Nanobody substitutions against 4a-hydroxytetrahydrobiopterin dehydratase

The target is 4a-hydroxytetrahydrobiopterin dehydratase from Bacillaceae.

Target sequence: MSDKHKTEDQYEMVPLSQKKLDEALKQSPEWQKVSEQWIAREYKFDNYLDGVYFAKEIGEYAEERQHHPSIKIDYKKVTIKISSWRAKGITELDIEMIKDFDSIYEQ

Starting nanobody (VHH), numbered sequentially along the chain: EVQLVESGGGLVQPGGSLTLSCAASGFDLRIRSIAWYRQAPGKKRELVAGIEGLGSTYYDDSVKGRFTISRDNAKNSVYLQMNSLRAEDTAVYYCARRNYADSSGGGMVWGQGTLVTVSS

The predicted pose of the binder on its target:
Amino acid sequence: MSDKHKTEDQYEMVPLSQKKLDEALKQSPEWQKVSEQWIAREYKFDNYLDGVYFAKEIGEYAEERQHHPSIKIDYKKVTIKISSWRAKGITELDIEMIKDFDSIYEQ
Amino acid sequence: EVQLVESGGGLVQPGGSLTLSCAASGFDLRIRSIAWYRQAPGKKRELVAGIEGLGSTYYDDSVKGRFTISRDNAKNSVYLQMNSLRAEDTAVYYCARRNYADSSGGGMVWGQGTLVTVSS
């Protein structure tokens, strides 16, 4: 099967500085820093099962990218947290992925 | 703007074949689950087949073995190959995906539909 996404080796394992992270998050304003190494967003749903379906689509995307967030389902709320643990911070891959998470939800 | 556009419908004889296309724009089909539905005159819209983001497929029992759903990510399109068509397959066929942020449209983004008529 051909690799349709960049591999881990193609992404720099260098975390963004806090200043660069702040600038990047201007493009994803629903995402918040929850520590120096982690960012998170809450997604809300009218129905419980829509959150479950959303979590499944997020999981499938993460599996394709071979980079997996924390996914927490609390009734009609789904919280996604992401970090690049090998880089001990947030990388360009994380920033790209959160834009796609938002796209799955909003588009 | 997010859109799904179906095409490929037409008139076909029983036992014949058709391929339907669903072209997506405004979003990346590669990361989404897409399904085909159909609606016959006087009946409710029903699921026909679906394909998940990782490529798993599923089918309504009435079409198993006759219909095949597939995805072409380079063309941002989903296809429904329909073989061994029967009069009962006559319907308007729609492709759809879930809309999570807004529950209007019943929580789905729908295409306009393409008519399939199976008649001798």

All structures and binding changes described here are computational predictions, not experimental observations.

Q: Would the binder bind better or worse after R30S, in CDR1?

A: Better, by prediction. The binder's arginine rests against H5, in a loop near the target's N terminus, whereas serine forms a hydrogen bond with it. A short polar side chain may suit this histidine better than a long charged one. Binder Y100 loses its packing against target D50. This mutant becomes the parent.

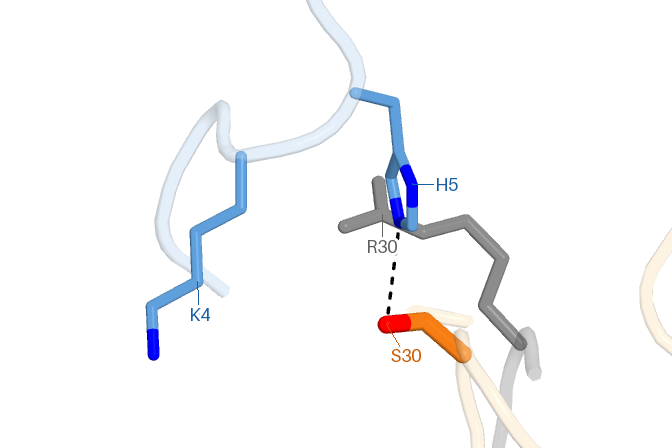
R30S beside target K4 and H5, with the old side chain in gray, the new one in orange and target residues in blue. Dashes in these pictures mark polar contacts in a single prediction; the text counts only contacts that most of the models share.

Q: Is S30I harmful or helpful to the complex?

A: Harmful, as modelled. Isoleucine has no hydroxyl to keep the hydrogen bond and only grazes target H5, which suggests that the polar contact is what makes serine useful. Contacts also come and go elsewhere, so that may not be the whole cause. The parent keeps S30.

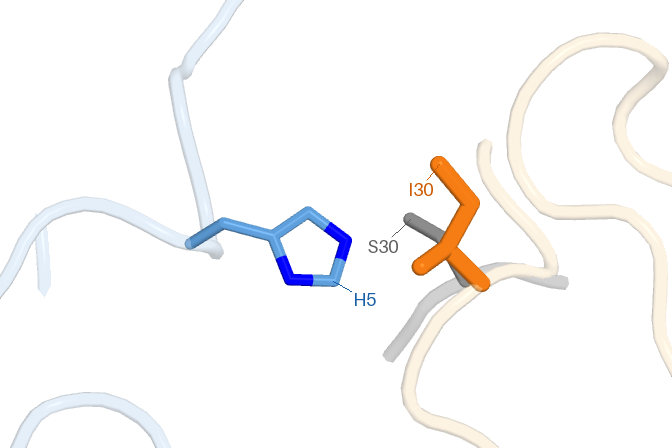
S30I beside target H5.

Q: Would swapping the parent for its CDR1 mutant R32Y improve the binder?

A: No, it is predicted to be a large setback. Binder R32 forms a salt bridge with target E57 and lies against both E57 and I104, which sit in helices. Tyrosine is neutral and more rigid, so it probably cannot fill both roles. The mutant has no reliable modelled pose, leaving its contacts unknown.

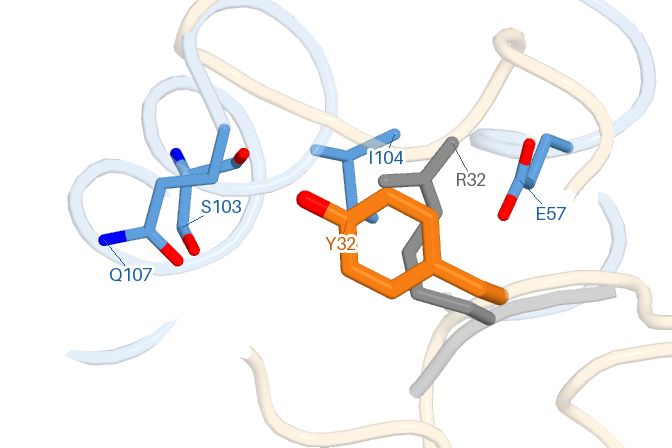
R32Y laid onto the parent's pose, with target E57, S103, I104 and Q107.

Q: Would the nanobody hold the target more or less tightly after G53Y, in CDR2?

A: Less tightly, the prediction says. The binder's glycine only brushes target E60 and E64, while tyrosine presses against both and against Y61. The added contact does not explain the result. A bulky ring may keep water from the glutamates, or the loop may need glycine's flexibility. G53 stays.

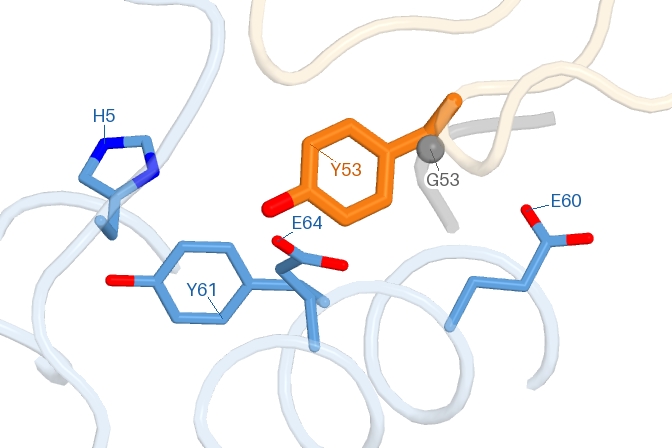
G53Y among target H5, E60, Y61 and E64.

Q: Does R98G, in CDR3, help or harm the complex?

A: It is expected to harm it greatly. Binder R98 lies against the ring of Y53 on a target helix, and the mutant cannot be placed on the target with confidence. Glycine has no side chain to cover that ring and may also loosen CDR3.

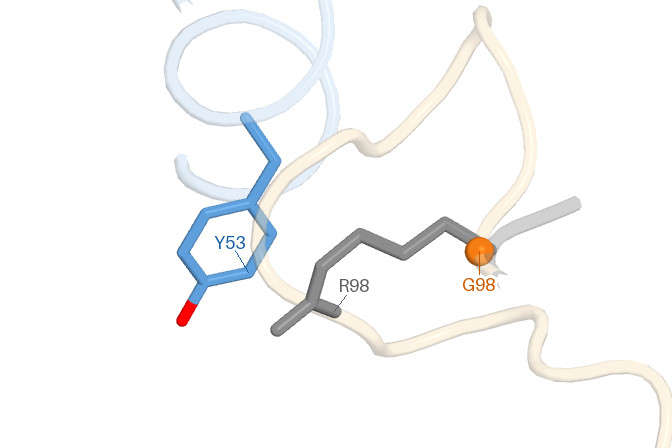
R98G laid onto the parent's pose, with target Y53.

Q: Would R98V be an improvement on the parent?

A: No, the computed result is a major setback, again without a trustworthy pose. Valine is hydrophobic but short and branched, and may not reach target Y53 as arginine does. The position seems to need length, positive charge or both, so the binder keeps R98.

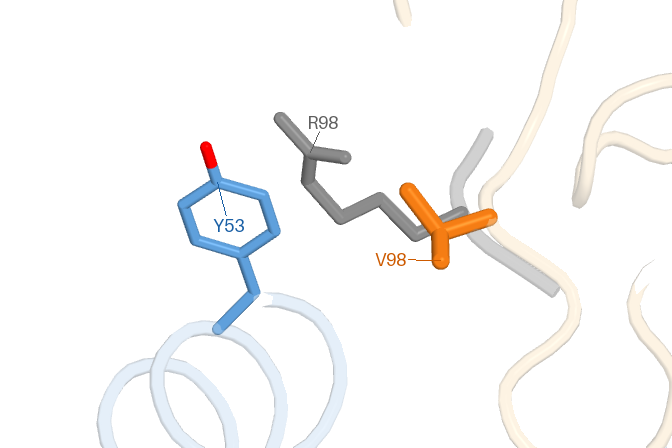
R98V beside target Y53.

Q: Would the binder bind better or worse after R32L?

A: Far worse, by prediction. Leucine preserves the packing against target I104 but gives up the salt bridge to E57 and a hydrogen bond to the backbone of Q107. Gains elsewhere, including a salt bridge from binder R98 to target D50, do not compensate. Hydrophobic contact alone appears insufficient at position 32.

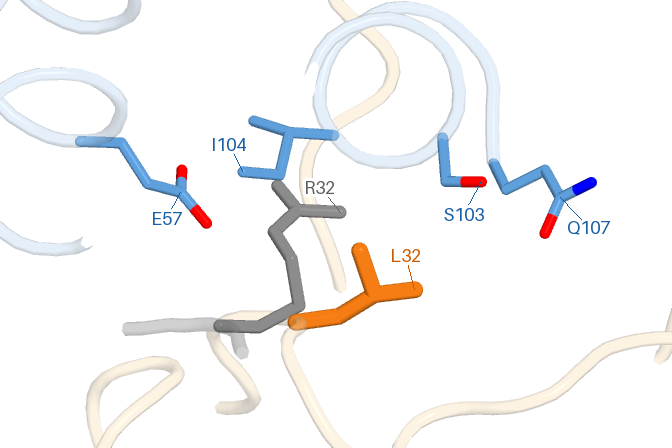
R32L with target E57, S103, I104 and Q107.

Q: Is L54N, in CDR2, harmful or helpful?

A: Neither; it is modelled as roughly neutral. The binder's leucine sits against target E63 and E64, which asparagine hardly reaches. Packing a hydrophobic side chain against these charged residues probably contributes little, so little is lost. The parent keeps L54.

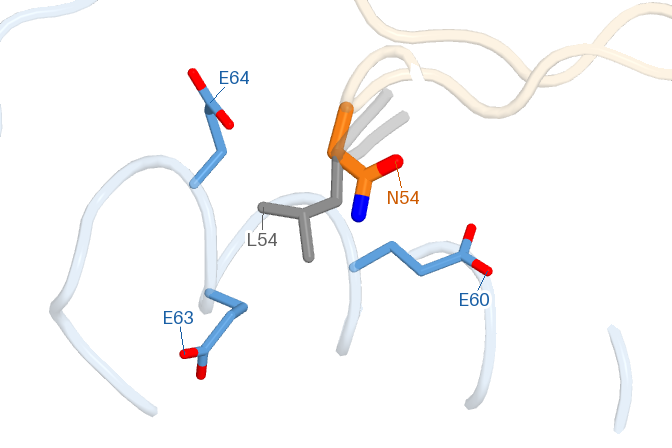
L54N near target E60, E63 and E64.

Q: Would replacing the parent with the R32E mutant improve the design?

A: No, a large setback is predicted, and no dependable pose emerges. Glutamate puts a negative charge where the binder's arginine pairs with target E57, so an attraction likely turns into a repulsion.

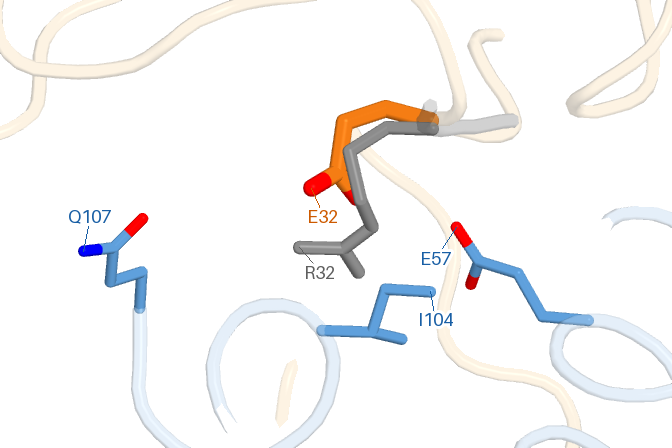
R32E laid onto the parent's pose, with target E57, I104 and Q107.

Q: Would the nanobody bind more strongly or more weakly after R32K?

A: More weakly, as computed. Lysine still lies against target I104 and forms a hydrogen bond with target S103, but it makes neither the E57 salt bridge nor the bond to the Q107 backbone. The drop is smaller than with tyrosine, leucine or glutamate. Positive charge therefore seems to help, while arginine's longer reach and broad, hydrogen-bonding tip apparently add something more. R32 stays.

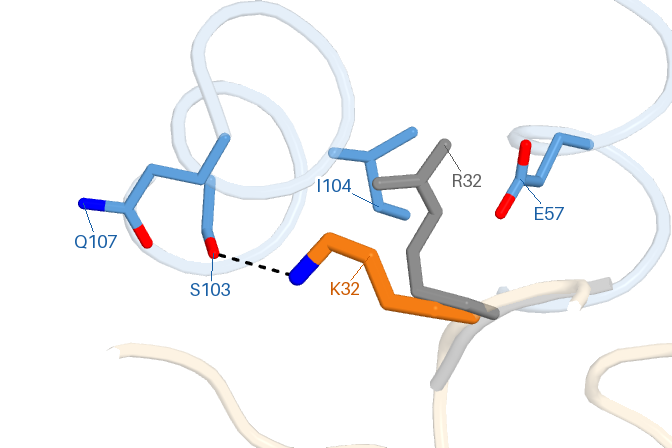
R32K with target E57, S103, I104 and Q107.

Q: Is D28I, in CDR1, harmful or helpful to the complex?

A: Harmful, in the prediction. Neither aspartate nor isoleucine keeps a steady contact with the target, and binder R97 and Y100 actually gain packing, so the contacts do not explain the loss. The parent retains D28.

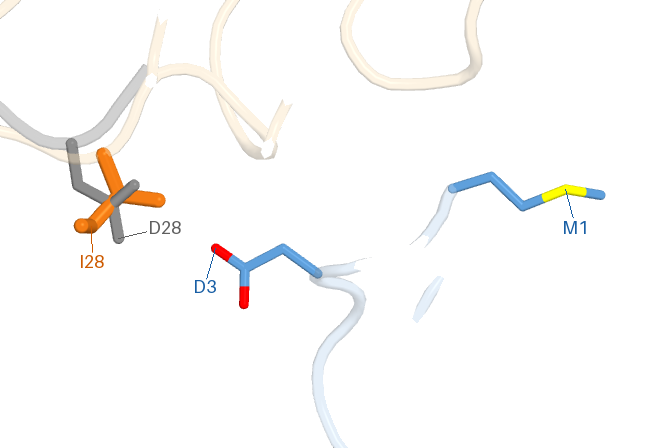
D28I with target M1 and D3.

Q: Would swapping the parent for its CDR3 mutant R97Y be a step forward?

A: No, it is predicted to be a lateral change. Binder R97 donates a hydrogen bond to the backbone of Q107, the target's C-terminal residue, and tyrosine leans on that residue instead. Binder R98 also gains a salt bridge to target D50, while binder E52 loses its packing against target E60. These exchanges appear to cancel, and R97 is kept.

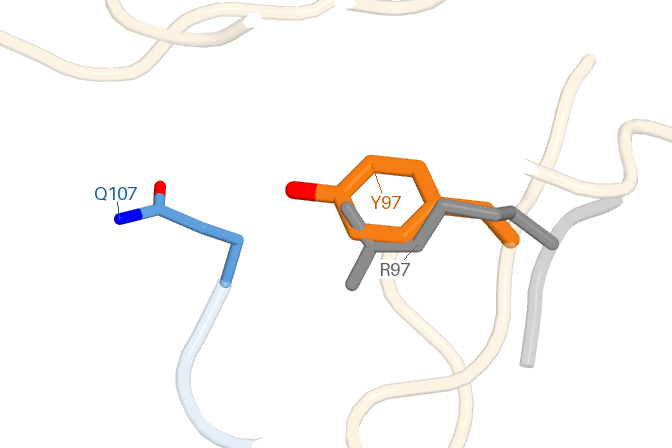
R97Y beside target Q107.

Q: Would the binder bind better or worse after Y100M, in CDR3?

A: Much worse, according to the model. Binder Y100 nestles among target F45, Y53, F54, E57, I104 and Y105, with hydrogen bonds to E57 and the backbone of Y53. The mutant's placement is uncertain. Methionine is hydrophobic, but this largely aromatic pocket probably calls for tyrosine's flat ring and polar tip.

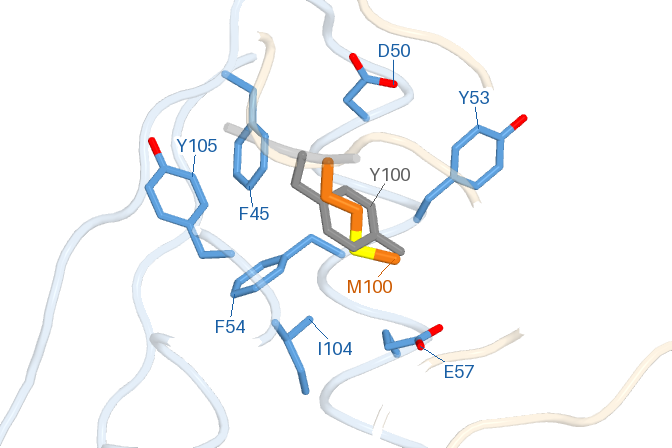
Y100M among target F45, D50, Y53, F54, E57, I104 and Y105.

Q: Does Y100L help or harm the complex?

A: The predicted harm is severe, and this mutant also lacks a reliable pose. Like methionine, leucine offers neither an aromatic face nor a hydroxyl. Both substitutions remove the two features together, so they cannot tell us which matters more. The binder keeps Y100.

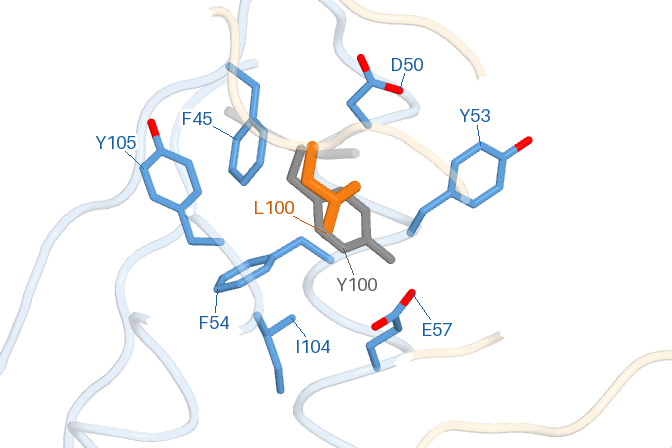
Y100L among target F45, D50, Y53, F54, E57, I104 and Y105.

Q: Would the CDR3 mutant D102S improve on the parent?

A: Yes, it is a predicted improvement. The binder's aspartate has no lasting contact with the target, whereas serine lightly touches target K44, F45, D46 and Y105. Binder S103 meanwhile loses its hydrogen bond and packing with target D46. With such faint new contacts, the benefit may come from removing a negative charge near D46. The parent is now R30S/D102S.

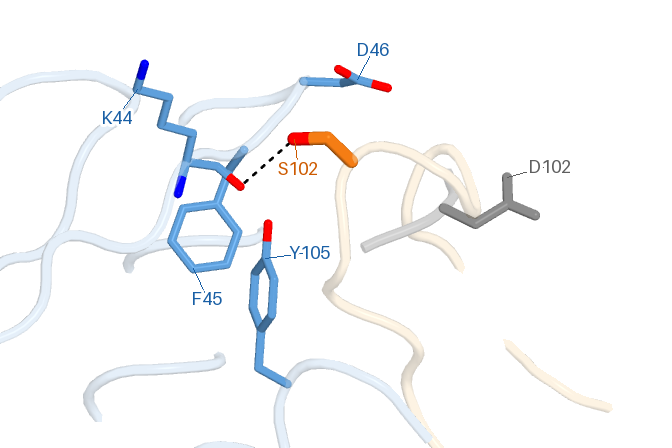
D102S with target K44, F45, D46 and Y105, the old binder laid onto the new pose.

Q: Would the nanobody bind better or worse after S33T, in CDR1?

A: Neither; predicted binding is similar. Both residues sit against target E57 and form a backbone hydrogen bond to it. Threonine adds a hydrogen bond to target E60, but the salt bridge between binder E52 and target K56 disappears, perhaps offsetting the gain. S33 stays.

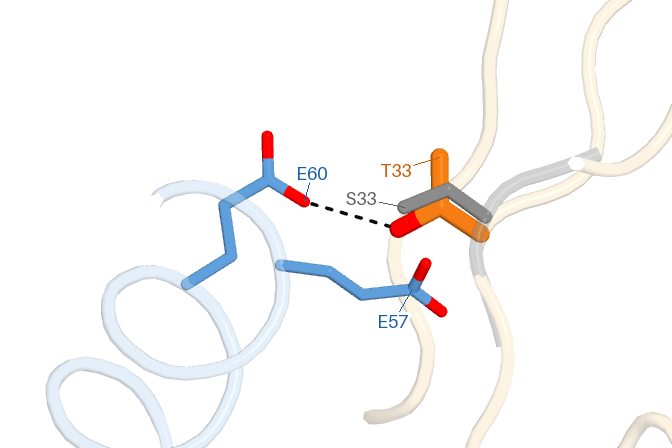
S33T beside target E57 and E60.

Q: Is S102Y harmful or helpful to the complex?

A: Helpful, as modelled. Where serine only skims the surface, tyrosine settles against target K44, F45 and D46 and makes a backbone hydrogen bond to target Y105. Binder S103, S104 and G105 also gain backbone hydrogen bonds to target D46. The ring plausibly steadies this stretch of CDR3 against the target loop without bringing back a negative charge. The substitution is kept.

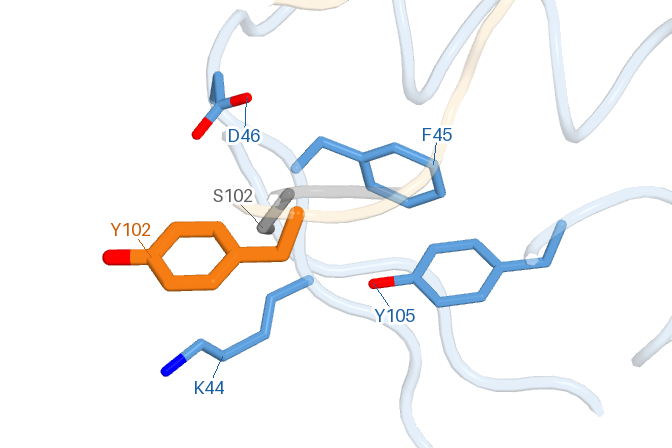
S102Y with target K44, F45, D46 and Y105.

The best design overall carries R30S/D102Y relative to the start. It is predicted to bind far better than the starting nanobody, and its interface is modelled with confidence.

Final sequence: EVQLVESGGGLVQPGGSLTLSCAASGFDLSIRSIAWYRQAPGKKRELVAGIEGLGSTYYDDSVKGRFTISRDNAKNSVYLQMNSLRAEDTAVYYCARRNYAYSSGGGMVWGQGTLVTVSS

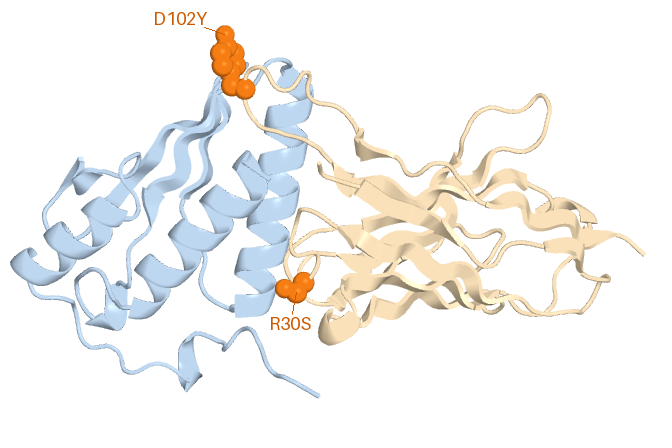
The whole final complex, with the target in pale blue, the binder in pale orange and the side chains that differ from the start as orange spheres.

The predictions favor a binder built around Y100, R32 and R98. Tyrosine at 100 brings a ring and a hydroxyl to the pocket lined by target F45, Y53, F54, E57, I104 and Y105. Arginine at 32 pairs with target E57 while lying against I104, and even lysine falls short there. Arginine at 98 covers target Y53, a role that glycine and valine do not appear to fill.

Around that core, the predictions favor a small hydrogen-bonding residue at binder position 30, facing target H5, and an uncharged one at 102, with tyrosine the best of those tried against target K44, F45 and D46. Binder positions 33, 54 and 97 each tolerate the substitution tested, without gain. The changes to avoid in the binder are replacing the core residues, putting a negative charge at 32 or 102 near the target's acidic side chains, introducing isoleucine at 28 or 30, and placing a bulky ring at 53, where more contact comes with weaker predicted binding.